# Designing an antibody Fv against a gas vesicle protein

The target is a gas vesicle protein from Streptomycetaceae.

Target sequence (residues carry no prefix): MESTTPYRVLVGTEDALAAGVAPIGAVRLLAQLPPGWRTVHRAPAAGLLELTGYAPSLAELRAEVTRALADPALRTWRLAEG

Starting Fv (heavy chain H: and light chain L:, each numbered sequentially): VH: QVQLQESGPGLVKPSETLSLTCTVSGFSISRLILHWVRQAPGKGLEWLGVISGNGTPYYNTPFTSRLTISVDTSKNQFSLKLSSVTAADTAVYYCAREKSLPFDHWGQGTLVTVSS VL: EIVLTQSPDFQSVTPKEKVTITCRASQSVGSYLHWYQQKPDQSPKLLIKHATTLQSGIPSRFSGSGSGTDFTLTINSLEAEDAATYYCQQTYGSSITFGQGTKLEIK

Every structure and binding effect described here is a computational prediction, not a measurement.

## Step 1

Is the variant with H:T56->Y, H:L101->W and L:Q27->N predicted to bind the target more strongly? No, it appears to bind more weakly, and the starting Fv remains the parent sequence.

In the parent, H:T56 rests against L30, H:L101 lies against R28 and A73, and L:Q27 grazes L17. Two large aromatic rings may crowd these sites, but the variant cannot be placed reliably, so the cause is uncertain.

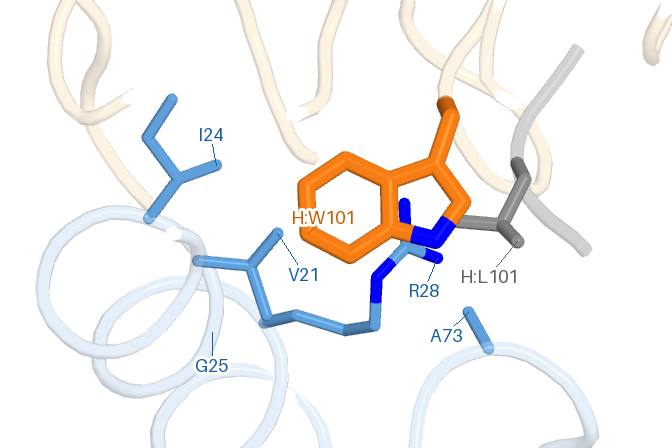
H:L101->W near R28 and A73, with the old side chain gray, the new one orange and target residues blue. In every panel, a dashed line is a polar contact in that particular model; some don't hold up in repeat predictions, and the text doesn't count them.

## Step 2

Does combining H:I51->P with L:Y32->D weaken or strengthen the predicted association? It weakens it.

H:I51 only brushes V27, whereas L:Y32 lies against R75 and hydrogen-bonds to it. Aspartate could in principle pair with arginine, yet no dependable complex emerges. Losing the ring may be costly, or proline may distort CDR-H2.

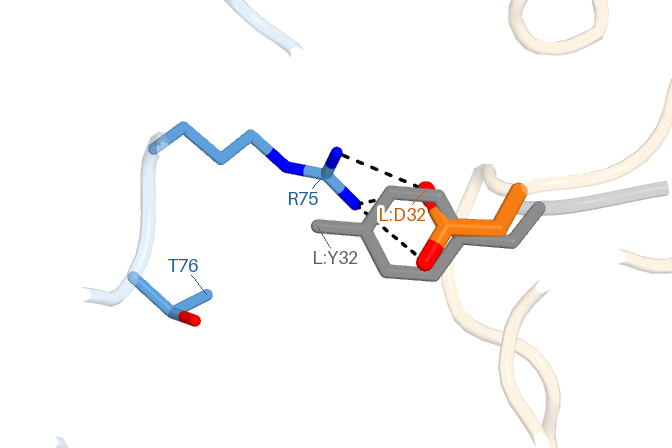
L:Y32->D beside target residues R75 and T76.

## Step 3

Suppose H:N54->Q, H:Y58->H and L:G30->R were present. Would the Fv become a poorer binder? No, it is predicted to be a better one, and all three enter the parent sequence.

Glutamine at H:54 keeps the hydrogen bond to the L30 backbone and, being longer, also reaches that of L33. Histidine at H:58 preserves the packing against P23 and I24. L:R30 forms a salt bridge with D15 where glycine had no lasting contact, and L:I96 settles against I24. Any of these changes may contribute.

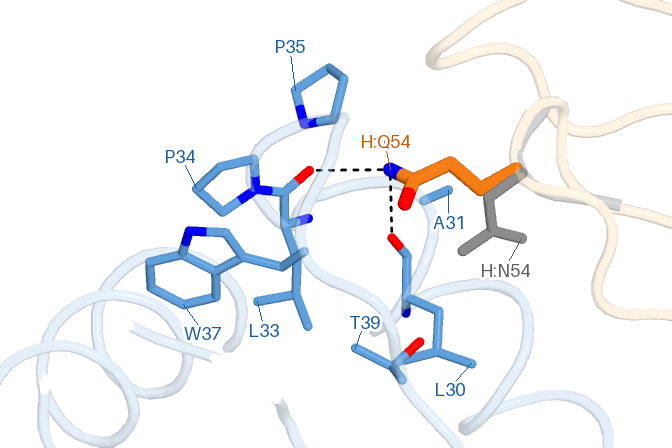
H:N54->Q near target residues L30, L33 and P35.

## Step 4

Is the L:G93->M variant predicted to bind more strongly? No, it appears to bind more weakly.

This CDR-L3 glycine skims I24. Methionine makes only glancing contact with L17 and V21, while L:I96 loses its packing against I24. The added bulk probably displaces the loop without finding a pocket.

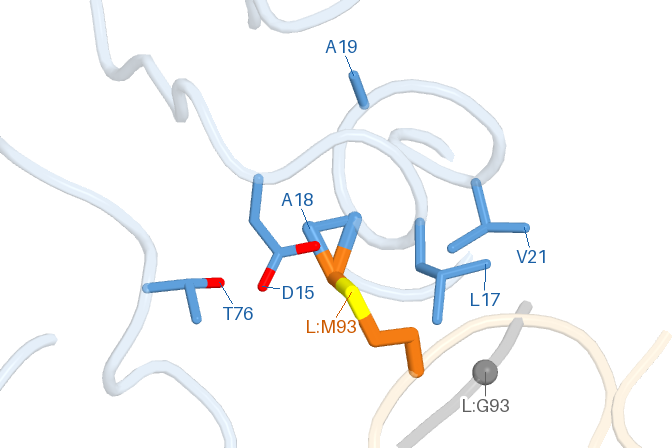
L:G93->M near target residues L17 and V21, with the old binder overlaid on the new pose.

## Step 5

Do H:Q54->Y, H:P57->G and L:Q27->N weaken or strengthen the modelled association? They weaken it.

Tyrosine at H:54 spreads over L30, A31 and P35 and keeps the bond to the L33 backbone, but gives up the one to L30. H:S52 also loses its packing on A31, and L:27 its faint touch on L17. H:G57 brushes V27 as proline did, though it may loosen the loop. The added surface apparently fails to repay these costs.

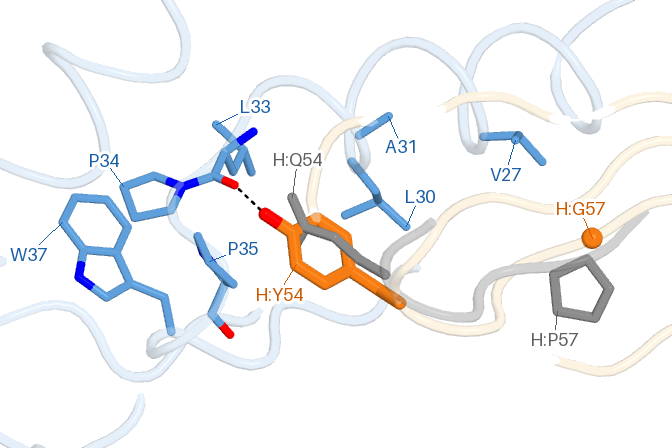
H:Q54->Y and H:P57->G near target residues V27, L30, A31 and P35.

## Step 6

Suppose H:P57->F, H:E98->Q and H:L101->W were present. Would the Fv become a poorer binder? Yes, a far poorer one in the prediction.

H:E98 forms a salt bridge with R28, which neutral glutamine cannot reproduce. H:L101 leans on the same arginine and on A73, while H:P57 hardly meets V27. Disruption around R28 is a plausible cause, although the variant yields no trustworthy structure to check.

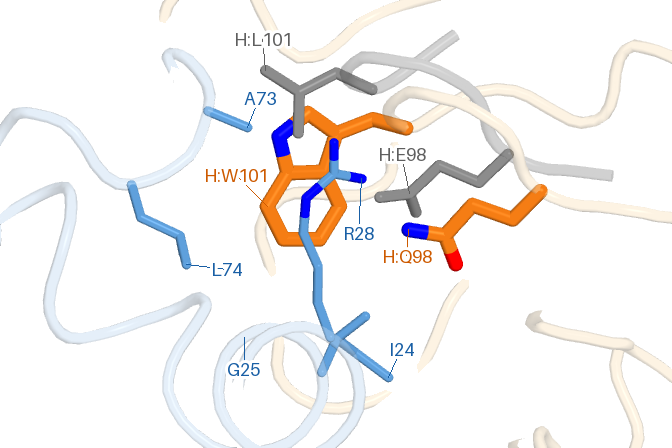
H:L101->W and H:E98->Q around target residues R28 and A73.

## Step 7

Is the variant with H:S52->R, H:E98->V and L:S94->T predicted to bind more strongly? No, it appears to bind far more weakly.

Valine removes the charge that pairs with R28, and arginine puts a long chain where little H:S52 fits against A31. L:S94 has only light contacts, including P23 and I24. No binding mode is clear, but a second large loss involving H:E98 suggests that its salt bridge matters.

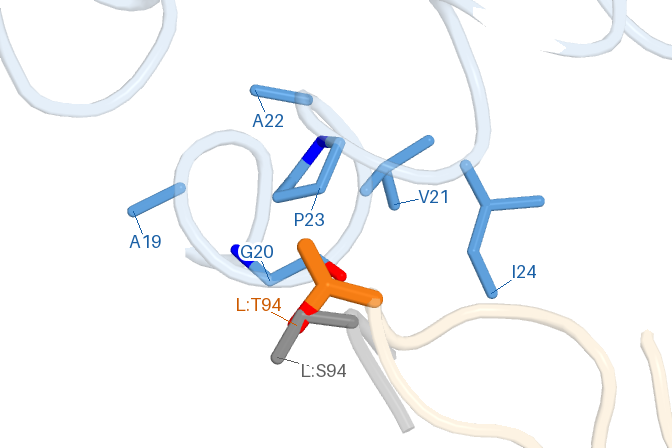
L:S94->T near target residues A19, P23 and I24, with the variant overlaid on the parent's pose.

## Step 8

Do L:T91->I and L:Y92->R weaken or strengthen the predicted association? They strengthen it, and both are carried forward.

Arginine at L:92 turns tyrosine's hydrogen bond with D15 into a salt bridge while still lying against L17. L:S94 gains a backbone-to-backbone hydrogen bond with L17, although H:L101 stops packing on R28. L:91 only grazes R28 before and after, so charge pairing is the likelier explanation, but neither mutation is tested alone.

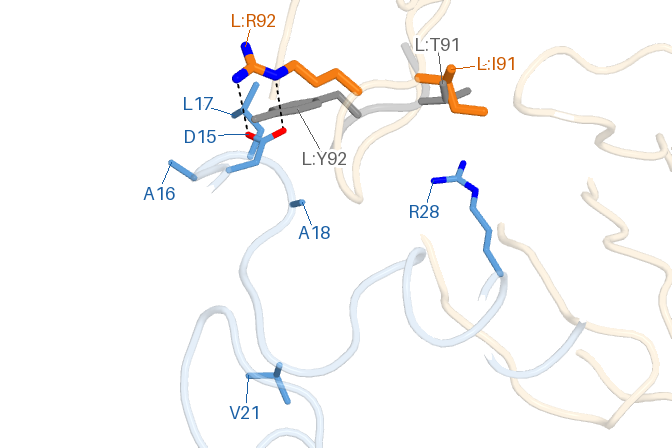
L:Y92->R and L:T91->I with target residues D15, L17 and R28.

## Step 9

Suppose H:I33->E and L:R92->M were present. Would predicted binding be poorer? Yes, far poorer.

H:I33 presents a nonpolar surface to R28 and A31, and burying a carboxylate there may be costly even beside an arginine. Methionine at L:92 could still cover L17 but cannot form the salt bridge with D15. Without a reliable model of the complex, either mutation could be responsible.

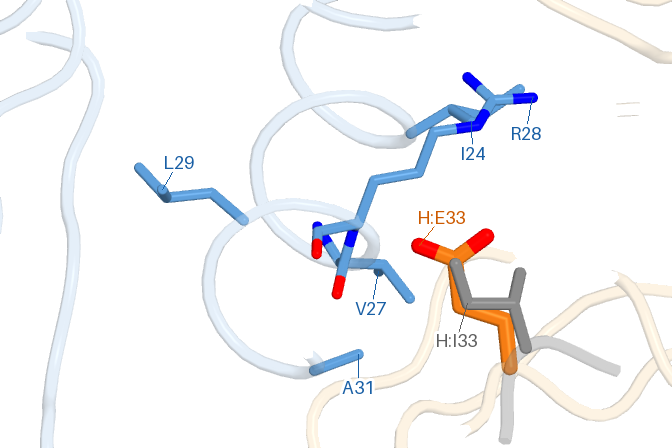
H:I33->E facing target residues R28 and A31.

## Step 10

Is the variant with H:S100->K and L:Y32->F predicted to bind more strongly? No, it appears to bind more weakly.

H:S100 skims D71 and A73, and lysine merely brushes D71 without forming a salt bridge. Phenylalanine at L:32 packs against R75, which tyrosine touches only lightly in this parent. These contacts do not explain the loss.

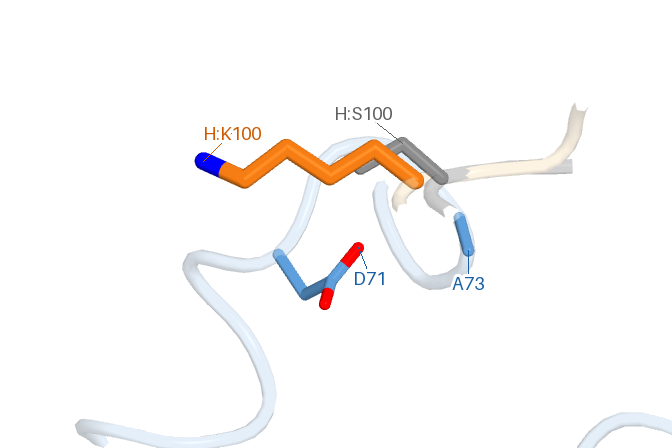
H:S100->K near target residues D71 and A73.

## Step 11

Do H:Q54->R, H:L101->H and L:I91->T weaken or strengthen the computed association? They do neither, and the parent sequence stays.

Arginine at H:54 keeps the backbone bonds to L30 and L33, adds others to P34 and W37, and hydrogen-bonds to T39. Histidine at H:101 bonds to R28 and the A73 backbone, where leucine simply rests on A73. Meanwhile, H:T56 loses its packing on V27, and L:91 its slight contact with R28. The new hydrogen bonds may do little more than replace bonds to water.

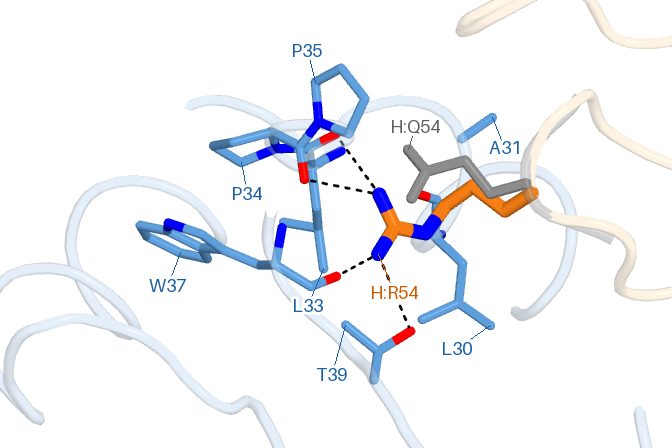
H:Q54->R among target residues L30, L33, P34, W37 and T39.

## Step 12

Suppose L:S94->N were present. Would the Fv become a poorer binder? No, it is predicted to be a far better one, and this becomes the parent sequence.

Asparagine retains serine's backbone-to-backbone bond with L17, adds hydrogen bonds to the backbones of L17, A19 and I24, and nestles against P23 and I24. Its amide can both donate and accept hydrogen bonds, which seems well suited to this stretch of exposed backbone. The gain belongs to this one mutation, despite L:I96 losing its packing on I24.

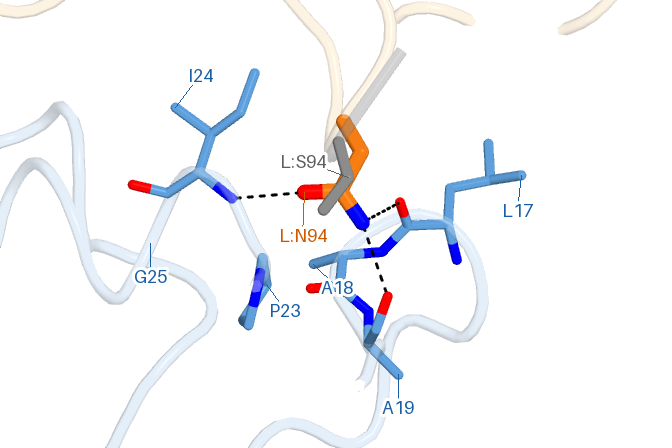
L:S94->N with target residues L17, A19, P23 and I24.

## Step 13

Is the variant with H:H58->L, H:L101->I and L:H50->Q predicted to bind more strongly? No, it appears to bind more weakly.

In this parent, H:H58 bonds to the A22 backbone and covers P23 and I24. Leucine packs against A22 and I24 but cannot make that bond. H:101 still meets A73, and L:50 remains marginal near P72.

Elsewhere, H:W47 loses its packing on I24, H:S100 its bond to D71, and L:N94 one bond to L17. These losses seem to outweigh new packing by L:Q27 on L17 and L:I91 on R28.

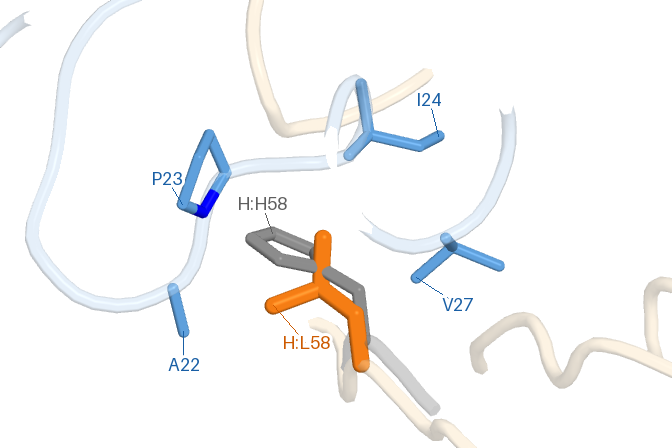
H:H58->L beside target residues A22, P23 and I24.

## Step 14

Does H:R31->K weaken or strengthen the predicted association? It does neither, so arginine stays.

Lysine drops arginine's hydrogen bond to the Q32 backbone and only grazes A31, while H:Q54 gains a bond to the A31 backbone. The exchange may balance out, or the Q32 bond may be worth little.

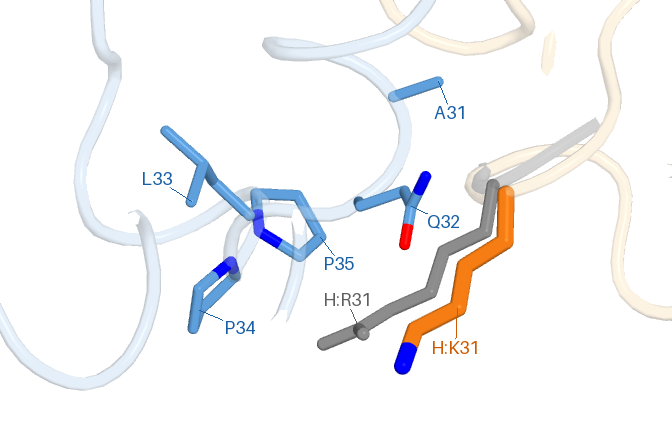
H:R31->K near target residues A31 and Q32.

## Step 15

Suppose H:E98->R and L:N94->R were present. Would the Fv be expected to bind more poorly? Yes, far more poorly.

The first mutation sets a positive charge opposite R28 in place of its salt-bridge partner. The second replaces the compact amide bonded to L17, A19 and I24 with a long, charged chain. Both are plausibly harmful, though the variant's placement is too uncertain to show how.

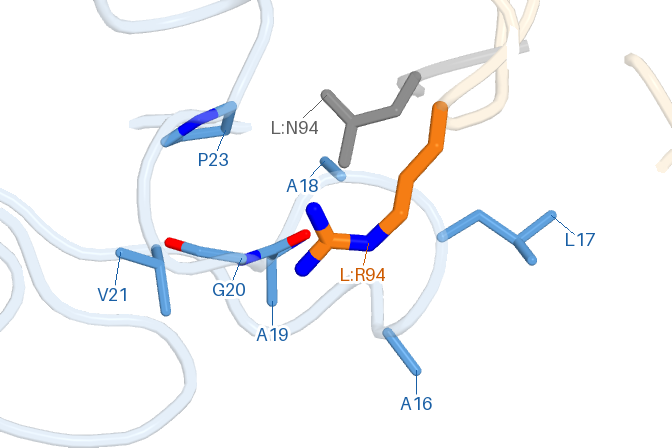
L:N94->R near target residues L17, A19 and P23, with the variant overlaid on the parent's pose.

## Step 16

Is the variant with H:Q54->S, L:G93->N and L:N94->T predicted to bind more strongly? No, it appears to bind far more weakly.

Serine at H:54 loses the bonds to L30 and L33, probably for lack of reach, and threonine at L:94 keeps none of asparagine's hydrogen bonds. H:V50 also loses its packing on I24, and H:S100 its bond to D71. New contacts from L:N93 to L17 and H:S30 to P35 apparently cannot compensate.

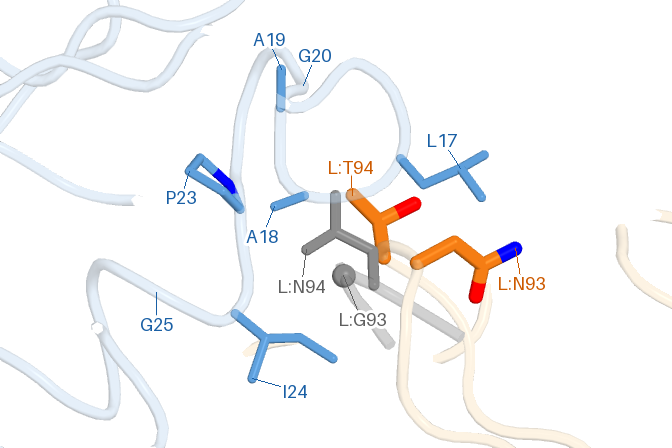
L:N94->T and L:G93->N near target residues L17, A19 and I24.

## What does this target want from a binder?

The best design comes from step 12 and is predicted to bind far better than the starting Fv. It carries H:N54->Q, H:Y58->H, L:G30->R, L:T91->I, L:Y92->R and L:S94->N.

Its sequence: VH: QVQLQESGPGLVKPSETLSLTCTVSGFSISRLILHWVRQAPGKGLEWLGVISGQGTPHYNTPFTSRLTISVDTSKNQFSLKLSSVTAADTAVYYCAREKSLPFDHWGQGTLVTVSS VL: EIVLTQSPDFQSVTPKEKVTITCRASQSVRSYLHWYQQKPDQSPKLLIKHATTLQSGIPSRFSGSGSGTDFTLTINSLEAEDAATYYCQQIRGNSITFGQGTKLEIK

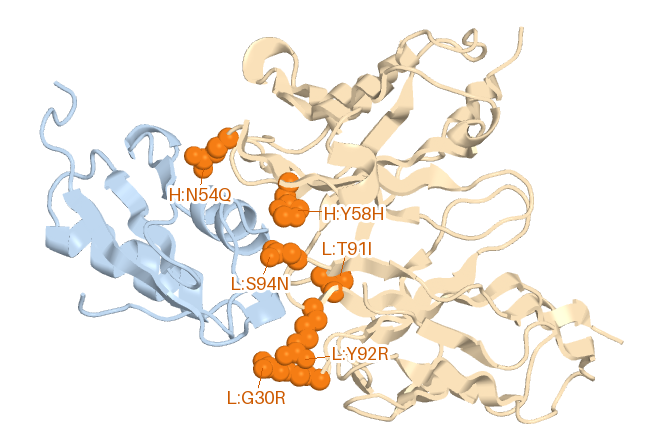
The final complex, with the target pale blue, the binder pale orange and side chains that differ from the start as orange spheres.

The predictions favor polar side chains that reach the target's backbone. The clearest case is asparagine at L:94, bonded to L17, A19 and I24. Combined mutations also support glutamine, or perhaps arginine, at H:54 for L30 and L33, and histidine at H:58 for A22.

They also favor two charge pairs, H:E98 with R28 and L:R92 with D15. The earlier bridge from L:R30 is not among the final contacts. Packing comes from H:I33, H:W47, H:V50, H:S52 and H:T56 along the helix from I24 to A31, and from H:L101 on A73. H:31 tolerates lysine as well as arginine.

The predictions argue against bulk in place of L:G93. Less certainly, because these mutations come in groups, they disfavor removing either charge pair, charging H:33, or putting threonine or arginine at L:94, tryptophan at H:101, or serine or tyrosine at H:54. Extra contacts alone do not ensure better predicted binding.